Q: What surface of the target does this binder cover?

A: A mostly helical face and an adjoining loop, with many charged side chains, on a C_GCAxxG_C_C family protein from Bacillota.

Q: Here is the target: MTRMEETEALRARTDVHYNCCQSVLVPFADLCGLDKETAFKLGANFGSGMRHGSTCGAVTGALMVLGLAGKGADEATALMRRFREKNQVLDCANLLRLAKERGEERKCHCDRMVYEAVELLEELLGGE

And here is the starting nanobody, numbered sequentially rather than by an antibody scheme: EVQLVESGGGLVQAGGSLRLSCVASGILIRRTWMAWYRQPPGNERDWVATILLGITYYADSVKGRFTVSRDNAKNTLYLQMNSLEPEDTATYYCWDTKNNIWGQGTLVTVSS

This is the structural model for those sequences.
């Protein structure tokens, strides 16, 4: 199962809720030296922009993966720049405002953010 | 070059059905994130449905009536619209959300 396939499965679950941060971090737990239960707990308070509309949980989860994979400021900056190029902003509150303006359902929007973050991670971690 | 071409719009009576098509070139539809939007006369473009990988999402106003799907062999995105109402009258656009490419649109008119 690819990391993207695992991410999609987590976002589709109805029995356990995975927030945006958990949904990015858990599929990469092995790369990060974490078991999946620890990764789940670590990301638990980073959904909804750290519960107050700040940096998107998908971005935060991706930054956690980069750090644990031994990547530094260059990769973190590249991830955030590329995310902003596609989405205009990085914070949960403004991302949701833009989604609401185009009528997009919150779940659909948040899933797109998660999948975009996972794709950026794969490109930055090894995809050449 | 990525191009999206919608078709299948037309005039239909309320309660009827239409199937819209969006033929893609320059990308594989099964490997991108596709959406349908619509722009009613005199109004803003508004979200209708999205397909991400294998999961589908629908605006509340179309749930249970519209179905988005893909045909990978034809590289074509579909919107099956059933139980059409006059409020569904709009120009319908497909959007490749990953590459930020829009089609030209196809007009759907639903008469009373």
């Amino acid at each position: 199962m690819t990391r993207m396939e695992e991410t999609e499965a987590l976002r589709a679950r109805t029995d356990v809720h995975y927030n945006c941060c958990q949904s990015v971090l858990v599929p990469f737990a092995d790369l990060c030296g974490l078991d999946k239960e620890t990764a789940f707990k670590l990301g638990a308070n980073f959904g909804s922009g750290m519960r107050h509309g700040s940096t998107c949980g998908a971005v935060t989860g991706a930054l956690m993966v980069l750090g644990l994979a031994g990547k530094g400021a260059d990769e973190a900056t590249a991830l955030m720049r590329r995310f902003r190029e596609k989405n205009q902003v990085l914070d949960c509150a403004n991302l949701l405002r833009l989604a609401k303006e185009r009528g997009e359902e919150r779940k659909c929007h948040c899933d797109r953010m998660v999948y975009e973050a996972v794709e950026l991670l794969e490109e930055l971690l090894g995809g050449e | 070059e990525v191009q999206l071409v919608e078709s299948g719009g037309g005039l239909v009576q309320a309660g009827g059905s239409l199937r819209l098509s969006c033929v893609a070139s320059g990308i594989l539809i099964r490997r991108t994130w596709m959406a349908w939007y619509r722009q009613p006369p005199g109004n803003e473009r508004d979200w209708v449905a999205t397909i991400l990988l294998g999961i589908t999402y629908y605006a509340d106003s179309v749930k249970g009536r519209f179905t988005v799907s893909r045909d990978n062999a034809k590289n074509t995105l579909y919107l099956q619209m059933n139980s059409l109402e006059p409020e569904d009258t709009a120009t319908y656009y497909c959007w490749d959300t990953k590459n930020n490419i829009w089609g030209q649109g196809t007009l759907v008119t639903v008469s009373s």

How are its variants judged?

A: The structures, and whether binding rises, falls or holds, are computed rather than measured. Each variant is made from and compared with the baseline, the best design so far.

Q: The binder's Gly54, in CDR2, makes a backbone hydrogen bond to the target's Glu8. If we make p.Gly54Arg, do we lose affinity?

A: No, we gain predicted affinity, and this becomes the baseline. Arginine keeps that bond and adds a salt bridge to Glu8. Its charge or its less flexible backbone may help.

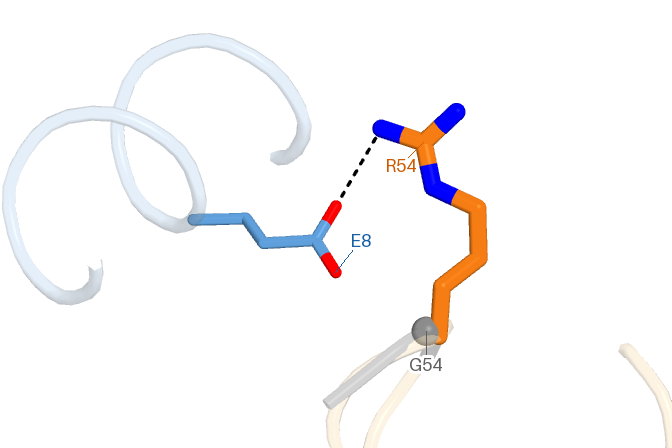
The p.Gly54Arg site, with the old residue gray, the new one orange and the target's Glu8 blue. Each close-up shows one of several predicted models, with close polar atoms joined by dashes; the text follows the consensus of the predictions, so the two can differ.

Q: Trp33 in CDR1 rests against the target's Tyr115, Glu116 and Glu119, and Thr97 in CDR3 against its Arg112. Does p.Trp33Leu/p.Thr97Asp compromise recognition?

A: No, modelled recognition improves greatly, and both mutations are kept. Leu33 touches Arg112 and Tyr115, with a backbone hydrogen bond to the latter. Asp97 forms salt bridges with the target's Lys86 and Arg112 and a backbone hydrogen bond to Lys86, though it sits near the like-charged Glu116 and Glu119. This variant alone cannot apportion the credit.

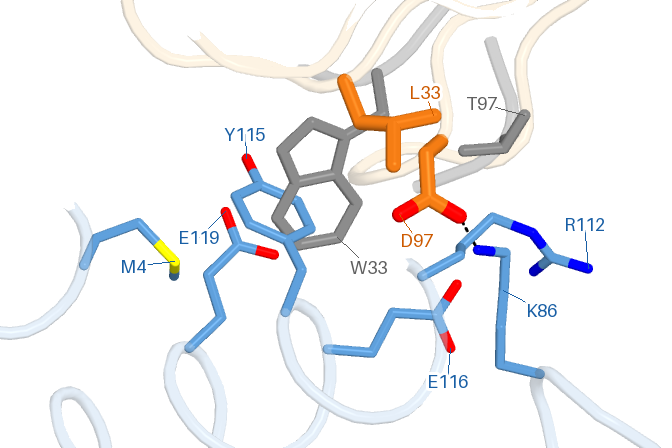
The p.Trp33Leu/p.Thr97Asp sites, with target residues including Lys86, Arg112 and Tyr115.

Q: What consequence does p.Asp97Thr, reverting just that bridging aspartate, have for binding?

A: Predicted binding becomes much weaker. Threonine keeps the backbone bond but neither salt bridge, and the binder's Trp95 and Asn100 lose contact with Lys86. Aspartate matters here, probably because its polar tip reaches both basic residues.

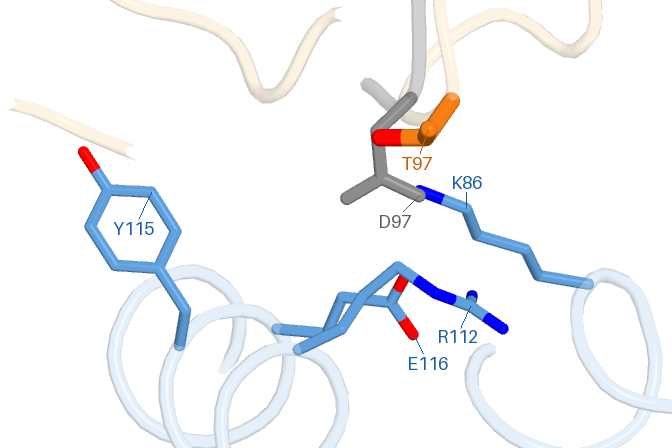
The p.Asp97Thr site, with the target's Lys86, Arg112, Tyr115 and Glu116.

Q: Leu52 in CDR2 lies against the target's Glu8 and Tyr115. Tell me whether p.Leu52Phe gains or loses affinity.

A: It loses computed affinity. Phenylalanine touches the target's Met4 and Tyr115 but not Glu8, and the binder's Leu53 and Ile55 lose contacts. The bulky nonpolar ring may displace the loop.

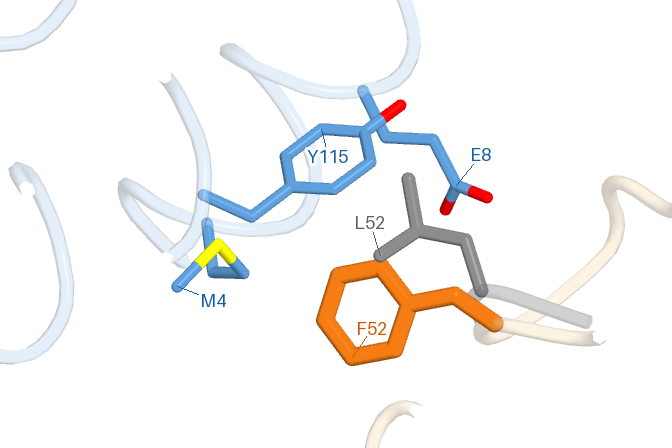
The p.Leu52Phe site, with the target's Met4, Glu8 and Tyr115.

Q: Thr50 in CDR2 touches the target's Cys108. Tell me what p.Thr50Pro does to affinity.

A: It is predicted to lower it sharply. No reliable bound arrangement emerges, so contacts cannot explain why. Proline, lacking a backbone NH, may distort the strand.

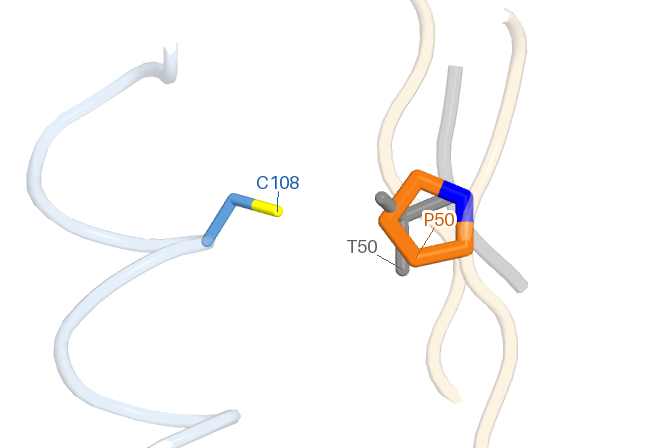
The p.Thr50Pro site, with the target's Cys108.

Q: Trp95 in CDR3 leans on the target's Lys86 and Arg112. If we make p.Trp95Arg, do we lose affinity?

A: Yes, expected affinity falls steeply, and the binder cannot be placed with confidence. Trading a broad aromatic surface for a positive charge beside two basic residues plausibly costs packing and adds repulsion.

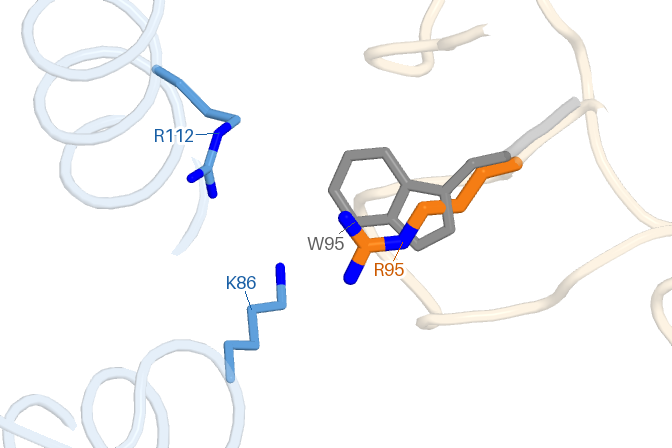
The p.Trp95Arg site, with the target's Lys86 and Arg112.

Q: Lys98 in CDR3 contacts the target's Glu119. Does p.Lys98Glu compromise recognition?

A: Yes, predicted recognition is severely compromised. The complex is too uncertain to read contacts from, but Glu119 and the target's nearby Glu123 would probably repel glutamate.

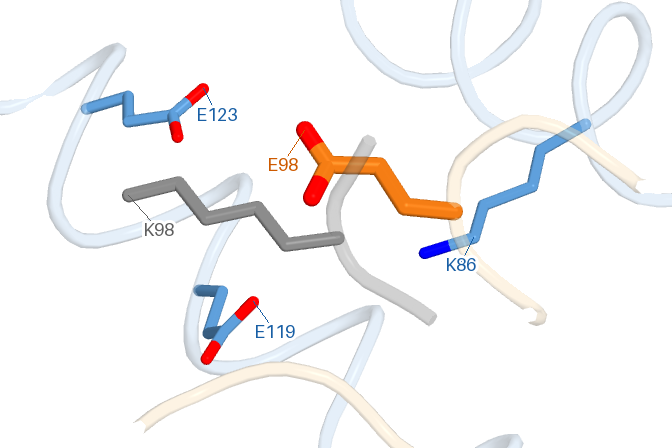
The p.Lys98Glu site, with the target's Lys86, Glu119 and Glu123.

Q: At that same lysine beside Glu119, what consequence does p.Lys98Arg have?

A: Essentially none for computed binding, so lysine stays. Arginine forms a salt bridge with Glu119, suggesting that either positive side chain suits this acidic patch.

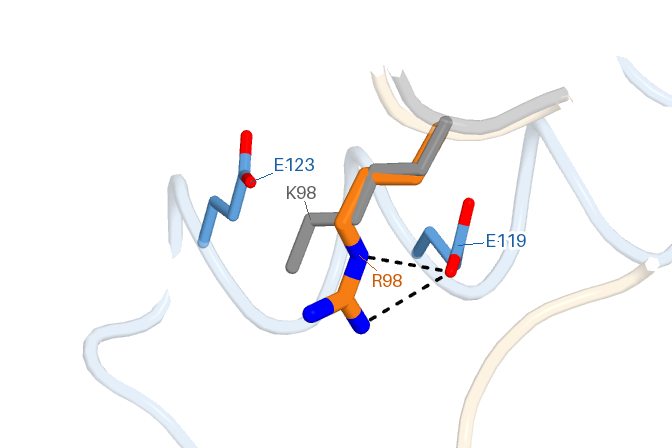
The p.Lys98Arg site, with the target's Glu119 and Glu123.

Q: Tyr57 in CDR2 touches the target's Lys107, Cys108 and Asp111, hydrogen bonding to the last. Does p.Tyr57Phe gain or lose affinity?

A: It loses predicted affinity. The ring still touches all three, so the hydroxyl's missing hydrogen bond is the likely cause.

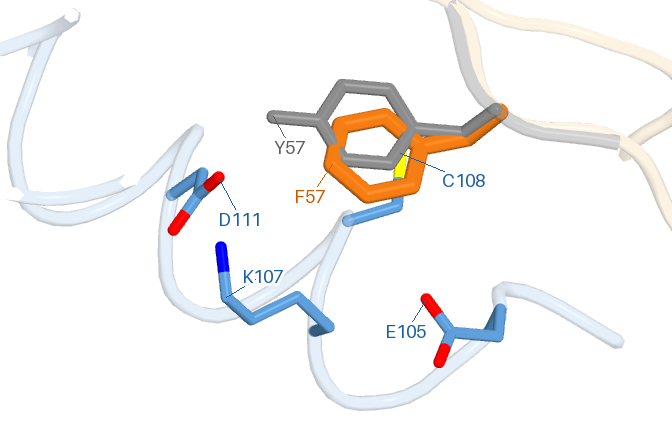
The p.Tyr57Phe site, with the target's Glu105, Lys107, Cys108 and Asp111.

Q: In this baseline, the binder's Arg54 shows only its backbone bond to Glu8. Tell me what p.Arg54Gly does to affinity.

A: It lowers modelled affinity greatly. That bond survives, but the binder's Leu53 loses its own backbone bond to Glu8 and its contact with the target's Glu5. Glycine may loosen the loop, besides removing a favorable charge.

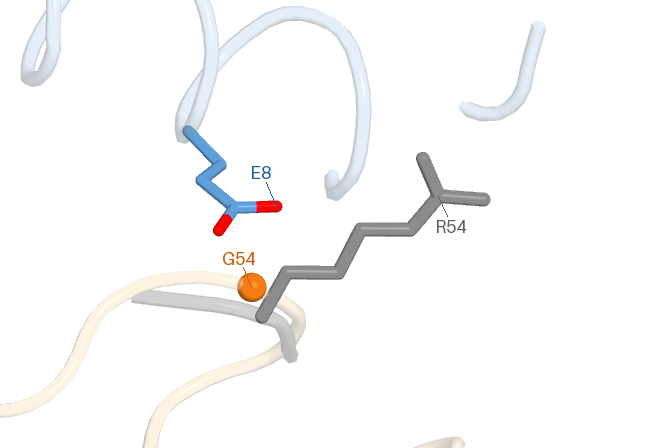
The p.Arg54Gly site, with the target's Glu8.

Q: Return to the binder's Leu52, against Glu8 and Tyr115. If we make p.Leu52His, do we lose affinity?

A: No, we are predicted to gain it, and His52 joins the baseline. It keeps both contacts, reaches the target's Met4 and hydrogen bonds to Glu8. A few neighboring contacts disappear, while the binder's Lys98 gains a salt bridge to Glu119. That bridge also appears with Phe52, so histidine's compact, polar ring is the likelier explanation.

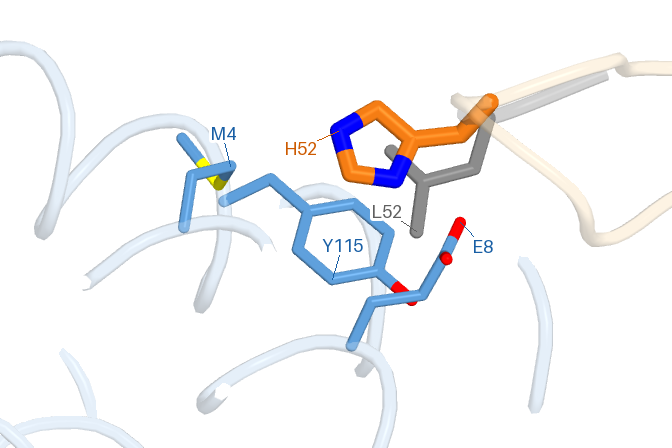
The p.Leu52His site, with the target's Met4, Glu8 and Tyr115.

Q: The binder's Leu33 sits against the target's Arg112 and Tyr115. Does p.Leu33Phe compromise recognition?

A: Yes, computed recognition suffers badly. Phenylalanine keeps both contacts and adds the target's Asp111, but the binder's Tyr57 loses a hydrogen bond to Tyr115. The ring may crowd its neighbors.

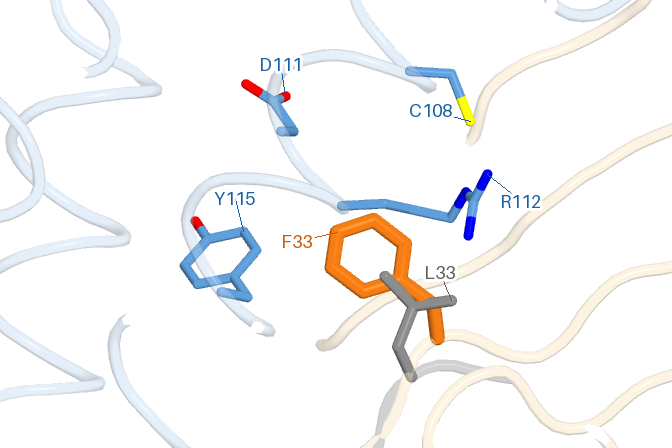
The p.Leu33Phe site, with the target's Cys108, Asp111, Arg112 and Tyr115.

Q: The binder's Asp97 bridges to Lys86 and Arg112, close to the target's Glu116. What consequence does p.Asp97Asn have for binding?

A: Predicted binding is about unchanged, and aspartate stays. Asparagine hydrogen bonds to all three. Those bonds, and relief from repulsion by Glu116, may offset the lost salt bridges.

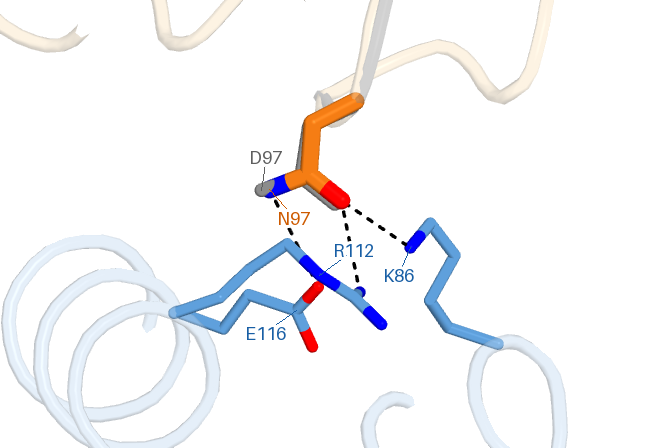
The p.Asp97Asn site, with the target's Lys86, Arg112 and Glu116.

Q: The binder's Arg54 still has its backbone bond to Glu8. Tell me whether p.Arg54Lys gains or loses affinity.

A: Neither; expected affinity is about the same, and arginine stays. Lysine keeps the bond, and presumably supplies similar charge and backbone restraint.

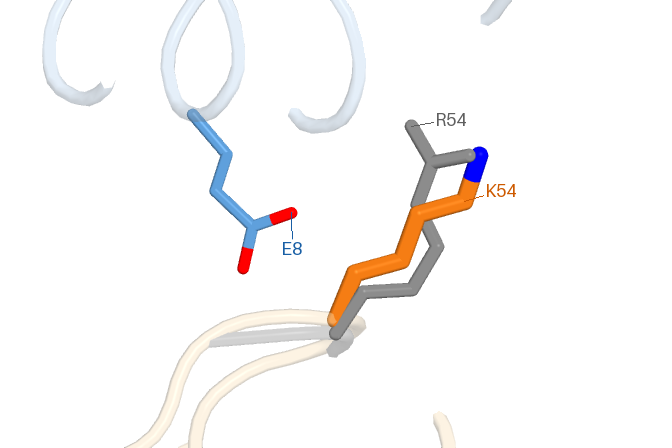
The p.Arg54Lys site, with the target's Glu8.

Q: Back at the binder's Leu33, against Arg112 and Tyr115, what does p.Leu33Tyr do to affinity?

A: It lowers predicted affinity sharply. Tyrosine retains both contacts and adds a hydrogen bond to the target's Glu104, so the contacts don't explain the loss. As with phenylalanine, bulk may be the problem.

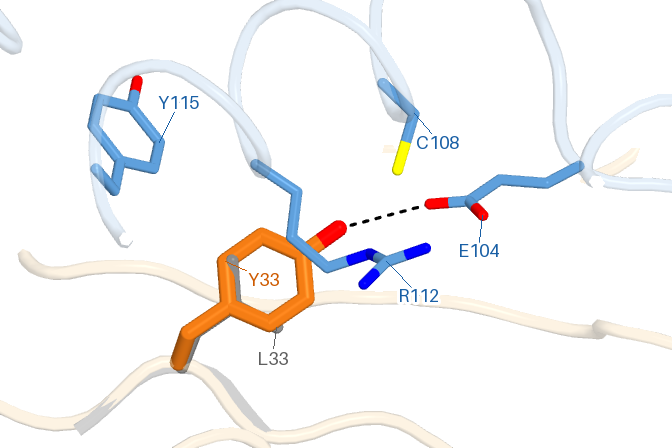
The p.Leu33Tyr site, with the target's Glu104, Cys108, Arg112 and Tyr115.

Q: With His52 present, the binder's Asp97 still pairs with Lys86 and Arg112. If we make p.Asp97Thr here, do we lose affinity?

A: Yes, computed affinity again falls steeply. Threonine retains only the backbone bond to Lys86, and the binder's Asn100 loses its Lys86 contact. It seems to lack the polar reach of aspartate or asparagine.

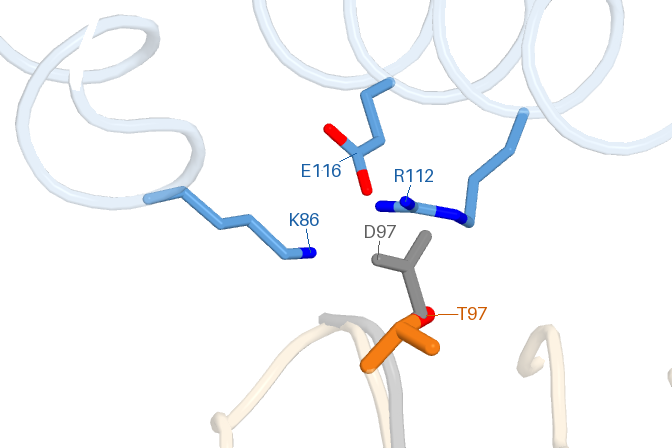
The p.Asp97Thr site, with the target's Lys86, Arg112 and Glu116.

Q: Which design is best overall?

A: The one carrying p.Trp33Leu/p.Leu52His/p.Gly54Arg/p.Thr97Asp, predicted to bind far better than the start, with a confidently modelled interface: EVQLVESGGGLVQAGGSLRLSCVASGILIRRTLMAWYRQPPGNERDWVATIHLRITYYADSVKGRFTVSRDNAKNTLYLQMNSLEPEDTATYYCWDDKNNIWGQGTLVTVSS

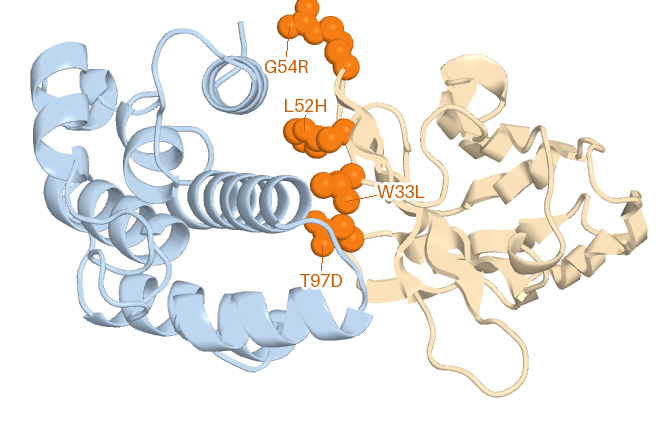
The final complex, with the target pale blue, the binder pale orange and the mutated side chains as orange spheres.

Q: So what does this target want from a binder?

A: Near the target's Glu8, the predictions favor a hydrogen-bonding histidine at binder position 52 and arginine or lysine at 54. Around its Asp111, Arg112 and Tyr115, they favor leucine at 33 and a tyrosine hydroxyl at 57. Its basic Lys86 and Arg112 suit tryptophan at 95 and aspartate or asparagine at 97, while its Glu119 and Glu123 suit a positive charge at 98. The binder's framework Tyr37 and Trp47 also meet the target around Arg102, though no variant tests them.

On the binder, the predictions disfavor phenylalanine or tyrosine at 33, proline at 50, phenylalanine at 52 or 57, glycine at 54, arginine at 95, threonine at 97 and glutamate at 98.